The target is a bacterial RNA polymerase sigma-70 factor of the ECF subfamily. Its binding site is a surface of several helices and their adjoining loops, with both hydrophobic and charged side chains.

Target sequence: MRIVTQIDTLSDAQLAQRALGGDRAAFGCLLGRHYDLMYRAAYRWSGRRADAEDVAQDVCIRLPRALRSWSGKGRFETWLYKVVLNAARDQGRKLARDGKLREAWANEPAPDPGCDDEAATRLWEAVRQLPPKQRMAVTLVYGEGVSHAEAAEAMDCAEATVSYHVHAARARLKTLMEEEAA

Starting minibinder, 91 residues: MEERILRYLRKLIRKMRREGKPGYEAFFILFAKAVERSARRGRELLAEALKELLGEIKPFIKDLRKDGEEKIAKQAEKLYEIVKEVYEEVR

The predicted pose of the binder on its target:
Amino acid sequence: MRIVTQIDTLSDAQLAQRALGGDRAAFGCLLGRHYDLMYRAAYRWSGRRADAEDVAQDVCIRLPRALRSWSGKGRFETWLYKVVLNAARDQGRKLARDGKLREAWANEPAPDPGCDDEAATRLWEAVRQLPPKQRMAVTLVYGEGVSHAEAAEAMDCAEATVSYHVHAARARLKTLMEEEAA
Amino acid sequence: MEERILRYLRKLIRKMRREGKPGYEAFFILFAKAVERSARRGRELLAEALKELLGEIKPFIKDLRKDGEEKIAKQAEKLYEIVKEVYEEVR
Repeated sequence: MRIVTQIDTLSDAQLAQRALGGDRAAFGCLLGRHYDLMYRAAYRWSGRRADAEDVAQDVCIRLPRALRSWSGKGRFETWLYKVVLNAARDQGRKLARDGKLREAWANEPAPDPGCDDEAATRLWEAVRQLPPKQRMAVTLVYGEGVSHAEAAEAMDCAEATVSYHVHAARARLKTLMEEEAA
Repeated sequence: MEERILRYLRKLIRKMRREGKPGYEAFFILFAKAVERSARRGRELLAEALKELLGEIKPFIKDLRKDGEEKIAKQAEKLYEIVKEVYEEVR
């Protein structure tokens, strides 16, 4: 009996190495495996489906070249979170500078069906009011379920700095949620 | 494994909602999301996330007691014990 090695069983590191060598199927598998991560992280950041789709597509387009800069150390997902959230932040700053952010928000359809319940939706809206570092830390730690060490790697900071941002974020979120209910 | 944690967290979330305590409701929602997402990432990553969660719940209990929220503090202590038990099973 022949053992057929399925490209889908390769690790992210193995897929990345093959993709860097020009294997288009490995690159497609890597993108397909992680597209949900890219969209989800971008969506939690912006709260708008169209913006998240644009960020995810932009990352997919840039990834073949960006992949050359991944050291291969640590988890591929951690590096990808960094790429996605930086892209989402940069897009948001560009849209705000051009005045497009407010118009797009005002006309956006409701969030995706099957998302969090109403309380969780309000919580994530409050998260988007946080300063950028606090928002990024909360998005990674609570939205994506990564450790403080992984978040620190994605944010290019010390683990203690992530812990500080998470703590500060929780205090600010408590206040925001209580003010909204009052 | 993580379902024991999530069942208890959902109970706490509903209780905070009924008592009109959206600030504490938010903390339990965040904890539940972290557990759900980390569990999907695999056993070793769930263990890491649970260890981090234990380190977050303990100071949270201290803050609750400083705020005079003894009842919620006792519930958070029970959450801590459940998380600890699951962590020992997963690690």

The binder's second and third helices lie across the target around Tyr142, reaching target Arg75 at one end and Met177 at the other. All structures and binding outcomes here are computed estimates, not measurements. Each mutant is built on and compared with the baseline, the best design so far, and its swaps are carried forward only where stated.

## Mutant 1: K33Y, L45A

Binder Lys33 rests on target Tyr142, near the like charge of target Arg44, while binder Leu45 touches target Arg75. The predicted verdict on K33Y with L45A is strongly beneficial, and this mutant becomes the baseline. Tyr33 lies against target Arg44, Pro113, Ala120 and Trp124, whereas Ala45 has no lasting contact. Relief of charge repulsion plausibly contributes, although neither swap is tested alone.

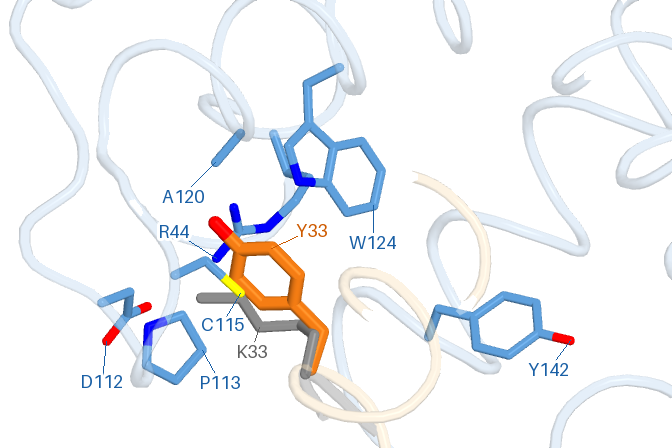
K33Y with the old side chain gray, the new one orange and target residues, including Arg44, Pro113 and Trp124, blue. In every panel, a dashed line is a polar contact in that particular model; the discussion ignores those that don't recur across predictions.

## Mutant 2: Y24F, E56H

Binder Tyr24 touches target Lys174. Binder Glu56 hydrogen-bonds to target Tyr142 and His148 and forms a salt bridge with Arg170. For predicted binding, Y24F with E56H is very harmful. Phe24 keeps its contact and His56 both hydrogen bonds, but the salt bridge disappears. That loss is a likely cause, though the missing tyrosine hydroxyl may also matter.

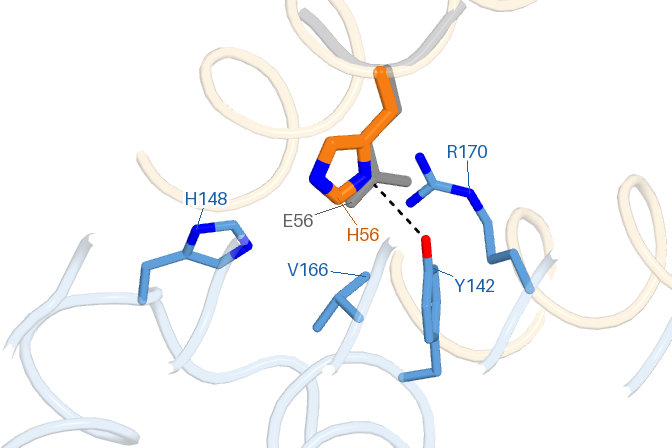
E56H beside target Tyr142, His148 and Arg170.

## Mutant 3: Y24F, R37H

Y24F, next to target Lys174, now accompanies R37H. Binder Arg37 touches target Arg40, Gly143 and Glu144 and pairs with Asp112. The predicted call is reduced binding. Phe24 still meets Lys174, and His37 hydrogen-bonds to the target backbone at Tyr142 and Gly143. Those bonds may not repay the lost Asp112 salt bridge.

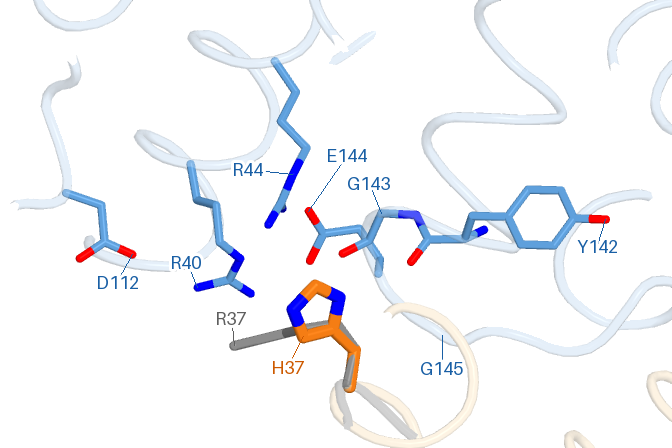
R37H beside target Arg40, Asp112 and Glu144.

## Mutant 4: F31V, R37Y, E52K

Binder Phe31 grazes target Tyr142, Arg37 pairs with target Asp112, and Glu52 rests on target Ser147 and His148. With these three swaps, modelled binding gets much worse. Val31 loses contact, Tyr37 hydrogen-bonds to target Arg40, and Lys52 pairs with target Glu150. The binder also shifts, suggesting that the new interactions come at the expense of the overall fit.

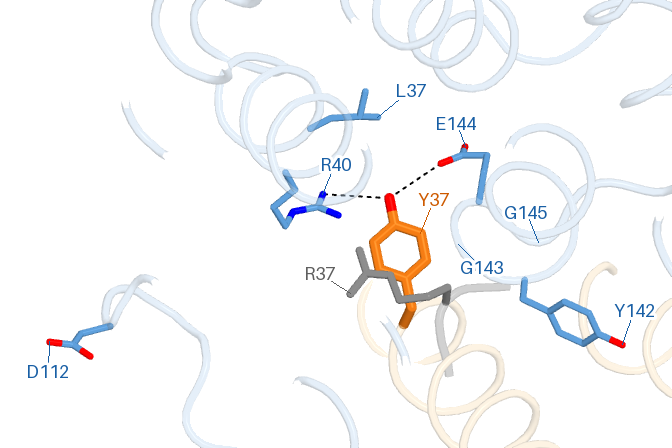
R37Y beside target Arg40, Asp112 and Glu144.

## Mutant 5: Y33I, A34L

Binder Tyr33 contacts target Arg44, Pro113, Ala120 and Trp124, and Ala34 sits against target Tyr142. The Y33I, A34L mutant shows poorer predicted binding. Ile33 retains only Trp124, while Leu34 stays on Tyr142. Isoleucine branches close to the backbone and may fit this helical position poorly.

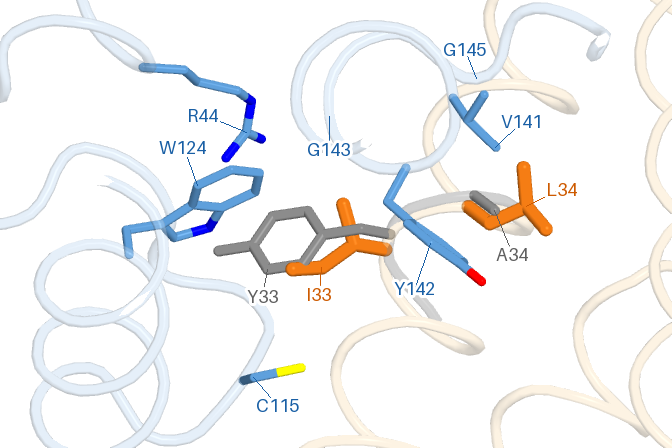
Y33I and A34L beside target Arg44, Trp124 and Tyr142.

## Mutant 6: P22V, A34V, E56F

Binder Pro22 touches target Met177, Glu178 and Ala181, Ala34 meets target Tyr142, and Glu56 links target Tyr142, His148 and Arg170. The computed verdict on these swaps is severely detrimental. The binder cannot be placed reliably, so no new contacts can explain the result. Phenylalanine's inability to make glutamate's polar bonds is one possible cause.

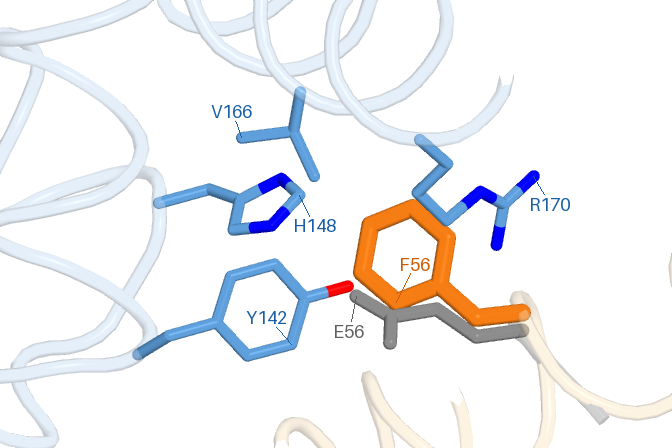
E56F with target Tyr142, His148 and Arg170.

## Mutant 7: Y33S, E52S

Both swaps introduce serine. Binder Tyr33 covers the patch around target Trp124, and Glu52 touches target Ser147 and His148 near the like-charged Glu159. For predicted binding, the pair is beneficial, and both swaps join the baseline. Ser33 hydrogen-bonds to the backbone of target Tyr142, and Ser52 to that of His148. These bonds, with less charge repulsion, may outweigh the lost aromatic packing.

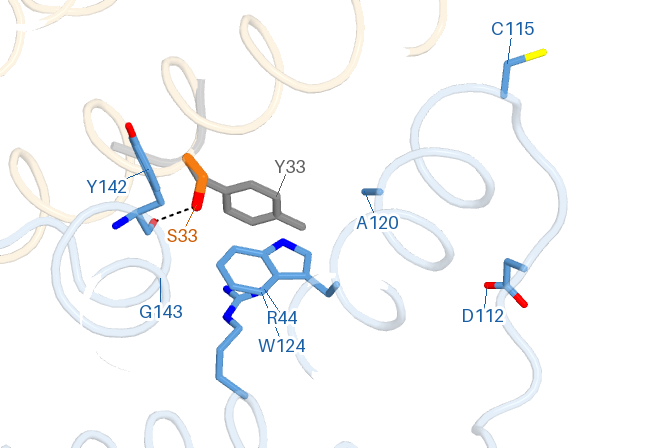
Y33S beside target Arg44, Trp124 and Tyr142.

## Mutant 8: S33F, E44K, Q75N

Binder Ser33 bonds to the backbone of target Tyr142, binder Glu44 skims target Arg75, and binder Gln75, in the fourth helix, has no stable target partner. The predicted call on these swaps is essentially no change. Phe33 rests on target Ala120 and Trp124, perhaps offsetting the lost hydrogen bond. The other two positions gain no contacts.

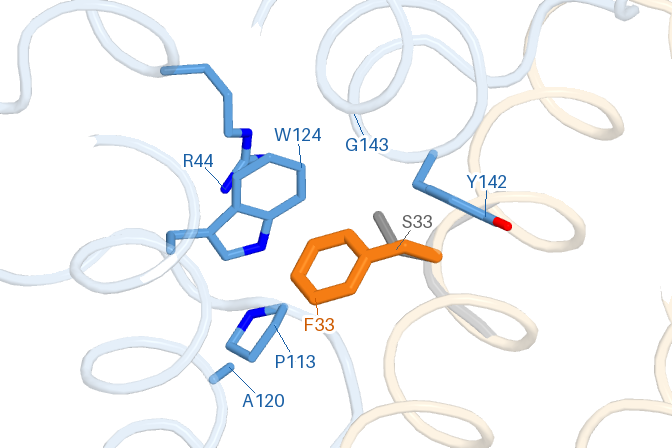
S33F beside target Ala120, Trp124 and Tyr142.

## Mutant 9: S33I, A34R

Binder Ser33 and Ala34 both engage target Tyr142. With S33I and A34R, modelled binding gets much worse. Ile33 touches target Trp124, and Arg34 bonds to the target backbone at Val141 and Val146. Binder Ser52 and Glu56 each lose some packing, suggesting that the added bulk disturbs the neighbouring helix.

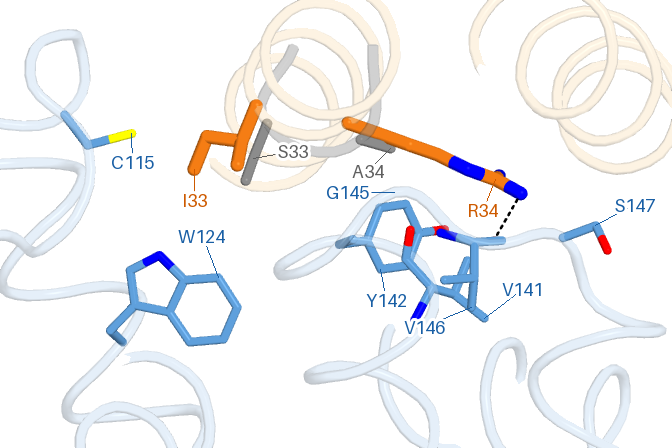
A34R and S33I beside target Trp124, Val141 and Val146.

## Mutant 10: G23M, Y24Q, R41T

Binder Gly23 brushes target Lys174, Met177 and Glu178, and Tyr24 leans on Lys174. Binder Arg41 pairs with target Glu77 and Glu150 and bonds to the Gly145 backbone. This mutant shows far poorer predicted binding. The binder moves, and Met23 meets target Leu173, Lys174 and Met177, but Gln24 and Thr41 disengage. Losing the arginine's salt bridges is probably costly.

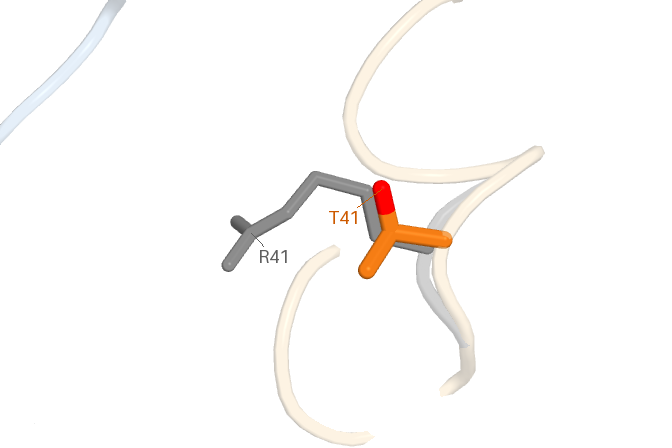
R41T, with the old binder laid onto the new pose and no target residue close enough to draw.

## Mutant 11: S38A, S52D

Binder Ser38 touches target Gly145, while Ser52 contacts target Ser147 and bonds to the His148 backbone. The computed verdict on S38A with S52D is inconsequential. All these contacts survive, which may explain the tolerance even though Asp52 brings a negative charge near target Glu159.

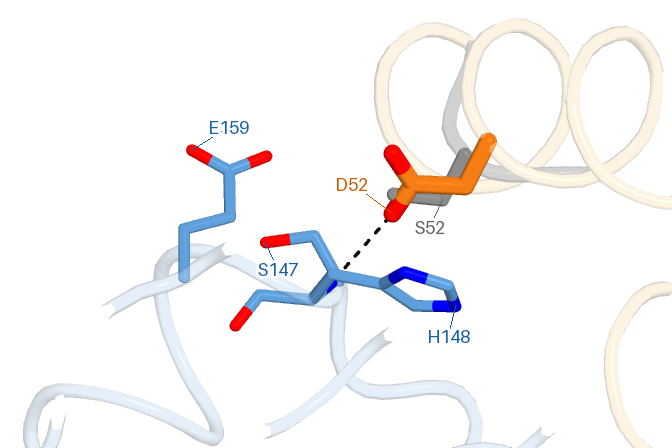
S52D beside target Ser147, His148 and Glu159.

## Mutant 12: F31L, A34L

Binder Phe31 and Ala34 both rest on target Tyr142. For predicted binding, swapping both to leucine makes little difference. Leu31 only grazes Tyr142, while Leu34 extends to target Val141 and Gly145 as well. Packing gained at one position may balance packing lost at the other.

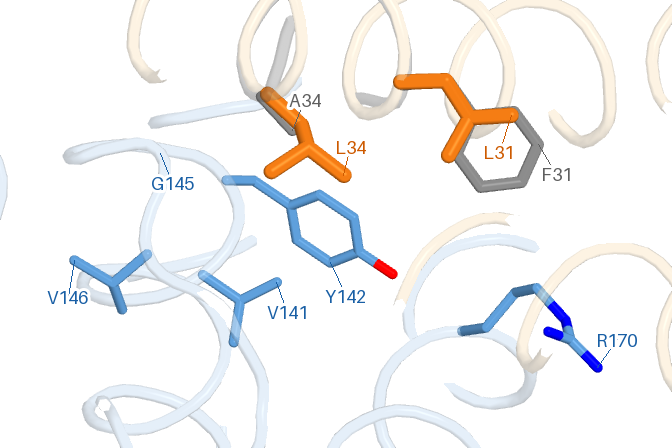
A34L and F31L beside target Val141, Tyr142 and Gly145.

## Mutant 13: F27I, S52D, R65K

Binder Phe27 lies on target Arg170 and Lys174, Ser52 bonds to the backbone of target His148, and Arg65 makes no persistent target contact. The predicted call is roughly unchanged binding. Asp52 keeps the bond and Lys65 remains uninvolved. Ile27 touches only Lys174, but binder Phe31 moves from target Tyr142 to Arg170, possibly compensating.

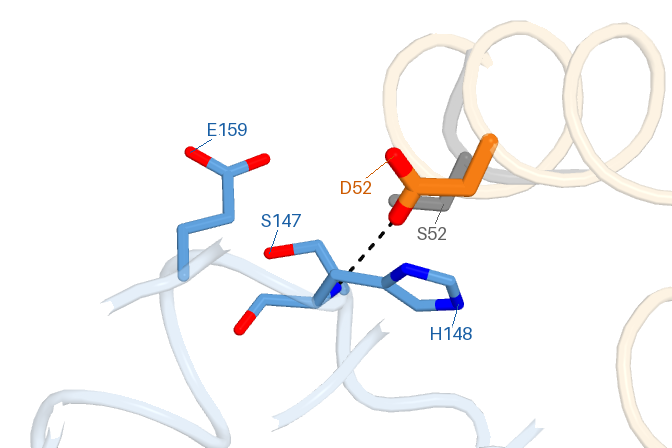
S52D with target Ser147, His148 and Glu159.

## Mutant 14: E25D, I29F, E48V

Binder Glu25 skims target Ala119, Ile29 sits against target Ala119, Ala120 and Leu123, and Glu48 pairs with target Arg75. With these swaps, modelled binding gets worse. Asp25 disengages, Phe29 keeps only Leu123, and Val48 just brushes target Ser147 and Glu150. Reduced packing, the lost salt bridge or both could be responsible.

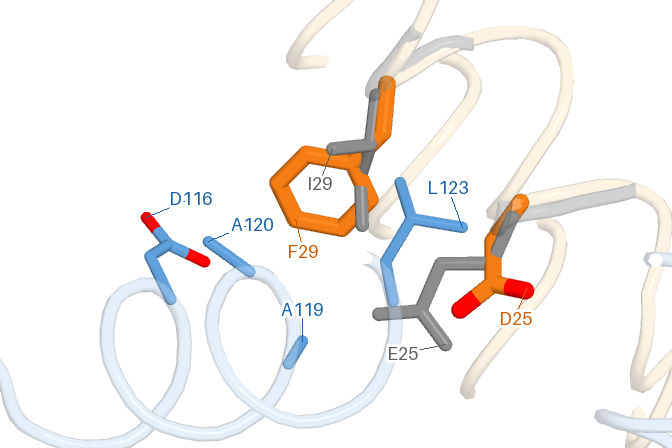
I29F and E25D beside target Ala119, Ala120 and Leu123.

## Mutant 15: E25W, R41F, E56Q

Binder Glu25 lightly touches target Ala119, Arg41 pairs with target Glu77 and Glu150, and Glu56 with target Arg170. This mutant shows much poorer predicted binding. Trp25 meets target Ala119 and Met177, Phe41 rests on target Arg75 and Glu77, and Gln56 still hydrogen-bonds to target Tyr142. These contacts apparently cannot replace the salt bridges lost at binder positions 41 and 56.

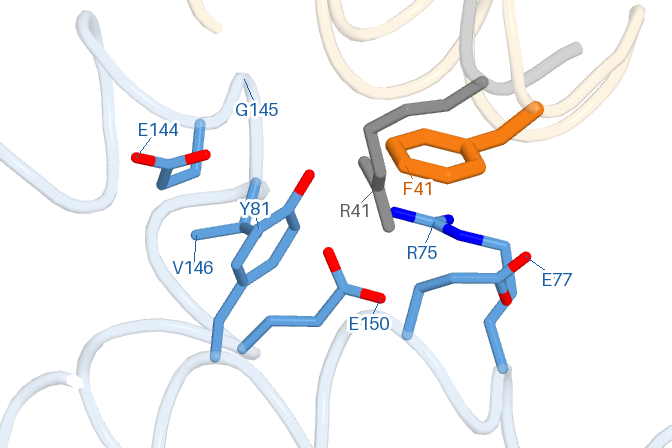
R41F beside target Arg75, Glu77 and Glu150.

## Mutant 16: F27I, A45L, A49S

Binder Phe27 touches target Arg170 and Lys174, Ala45 just reaches target Arg75, and Ala49 grazes target Gly145 and Ser147. The predicted verdict is beneficial, and all three swaps enter the baseline. Ile27 keeps Lys174, the restored Leu45 lies against Arg75, and Ser49 stays in light contact. F27I also appears in the neutral mutant 13, which points tentatively to the other swaps. Leucine's longer reach may help, in which case K33Y would have masked its loss in mutant 1.

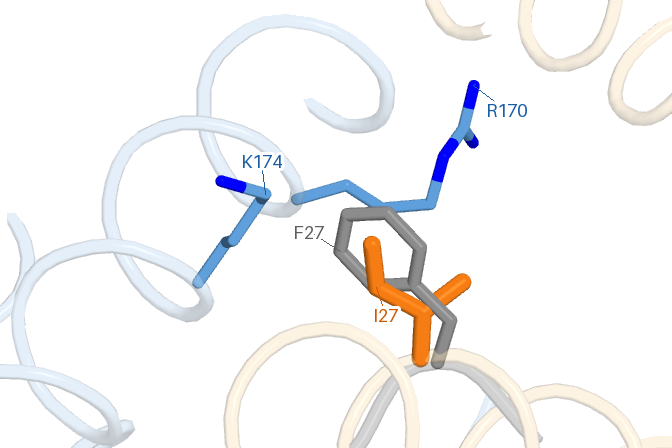
F27I beside target Arg170 and Lys174.

## Mutant 17: G23N, I29A

Binder Gly23 brushes target Lys174, Met177 and Glu178, while Ile29 contacts target Ala119 and Leu123. The G23N, I29A mutant shows essentially unchanged predicted binding. Ala29 hardly reaches Leu123, but Asn23 settles against Lys174 and Glu178, and binder Asp67 gains a salt bridge to Lys174. Gains and losses may cancel.

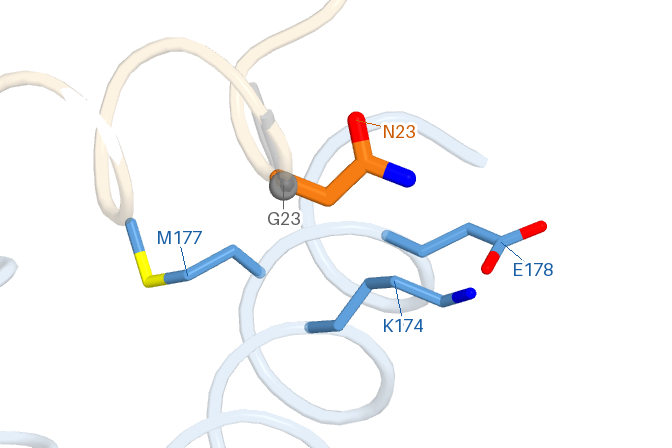
G23N beside target Lys174, Met177 and Glu178.

## Mutant 18: S33Y, S52Q

Binder Ser33 and Ser52 hydrogen-bond to the target backbone at Tyr142 and His148, respectively. For predicted binding, S33Y with S52Q is harmful. Tyr33 contacts target Ala120, Trp124 and Tyr142, and Gln52 bonds to His148, but both backbone bonds are gone. As in mutant 7, the serine pair seems to fit better than larger residues.

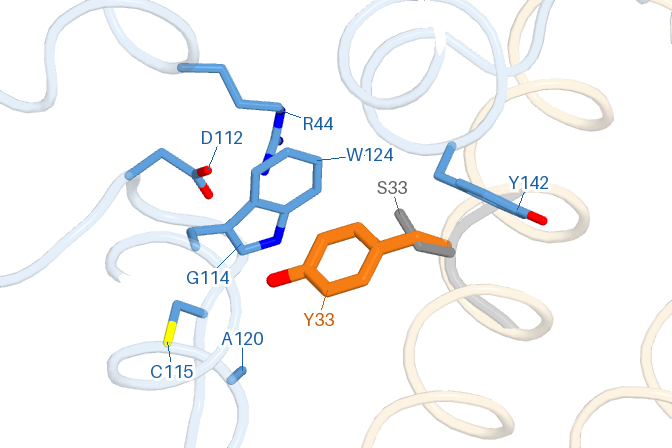
S33Y beside target Ala120, Trp124 and Tyr142.

## The final design and what the target favors

Mutant 16 is the best design overall and is predicted to bind far better than the start, through a confidently modelled interface. Its net changes are F27I, K33S, A49S and E52S.

Final sequence: MEERILRYLRKLIRKMRREGKPGYEAIFILFASAVERSARRGRELLAESLKSLLGEIKPFIKDLRKDGEEKIAKQAEKLYEIVKEVYEEVR

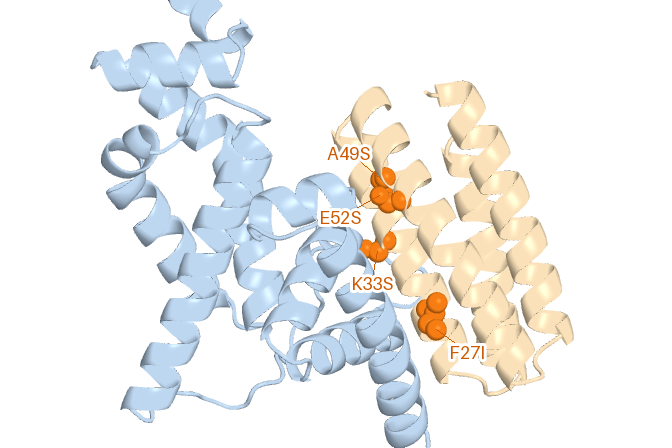
The final complex, with the target pale blue, the binder pale orange and side chains that differ from the start as orange spheres.

Because every mutant combines swaps, preferences at single positions are inferences. The predictions favor a binder that complements the target's charges: Arg41 facing target Glu77 and Glu150, Glu48 facing target Arg75, and Glu56 linking target Arg170, Tyr142 and His148. They also favor keeping Arg37 near target Glu144, and serines at 33 and 52 that bond to the target backbone, although Phe33 and Asp52 appear tolerated.

Largely nonpolar packing completes the modelled interface. Binder Pro22, Tyr24 and Ile27 follow the target helix bearing Lys174 and Met177, while Ala26, Ile29 and Leu30 cover target Leu123. Binder Leu30, Phe31 and Ala34 surround target Tyr142, and Leu45 meets target Arg75.

The predictions argue most strongly against replacing binder Arg41 or Glu56, since every mutant that does so fares far worse. They also suggest avoiding lysine or isoleucine at binder position 33, arginine at 34, and swaps of Tyr24 or Arg37.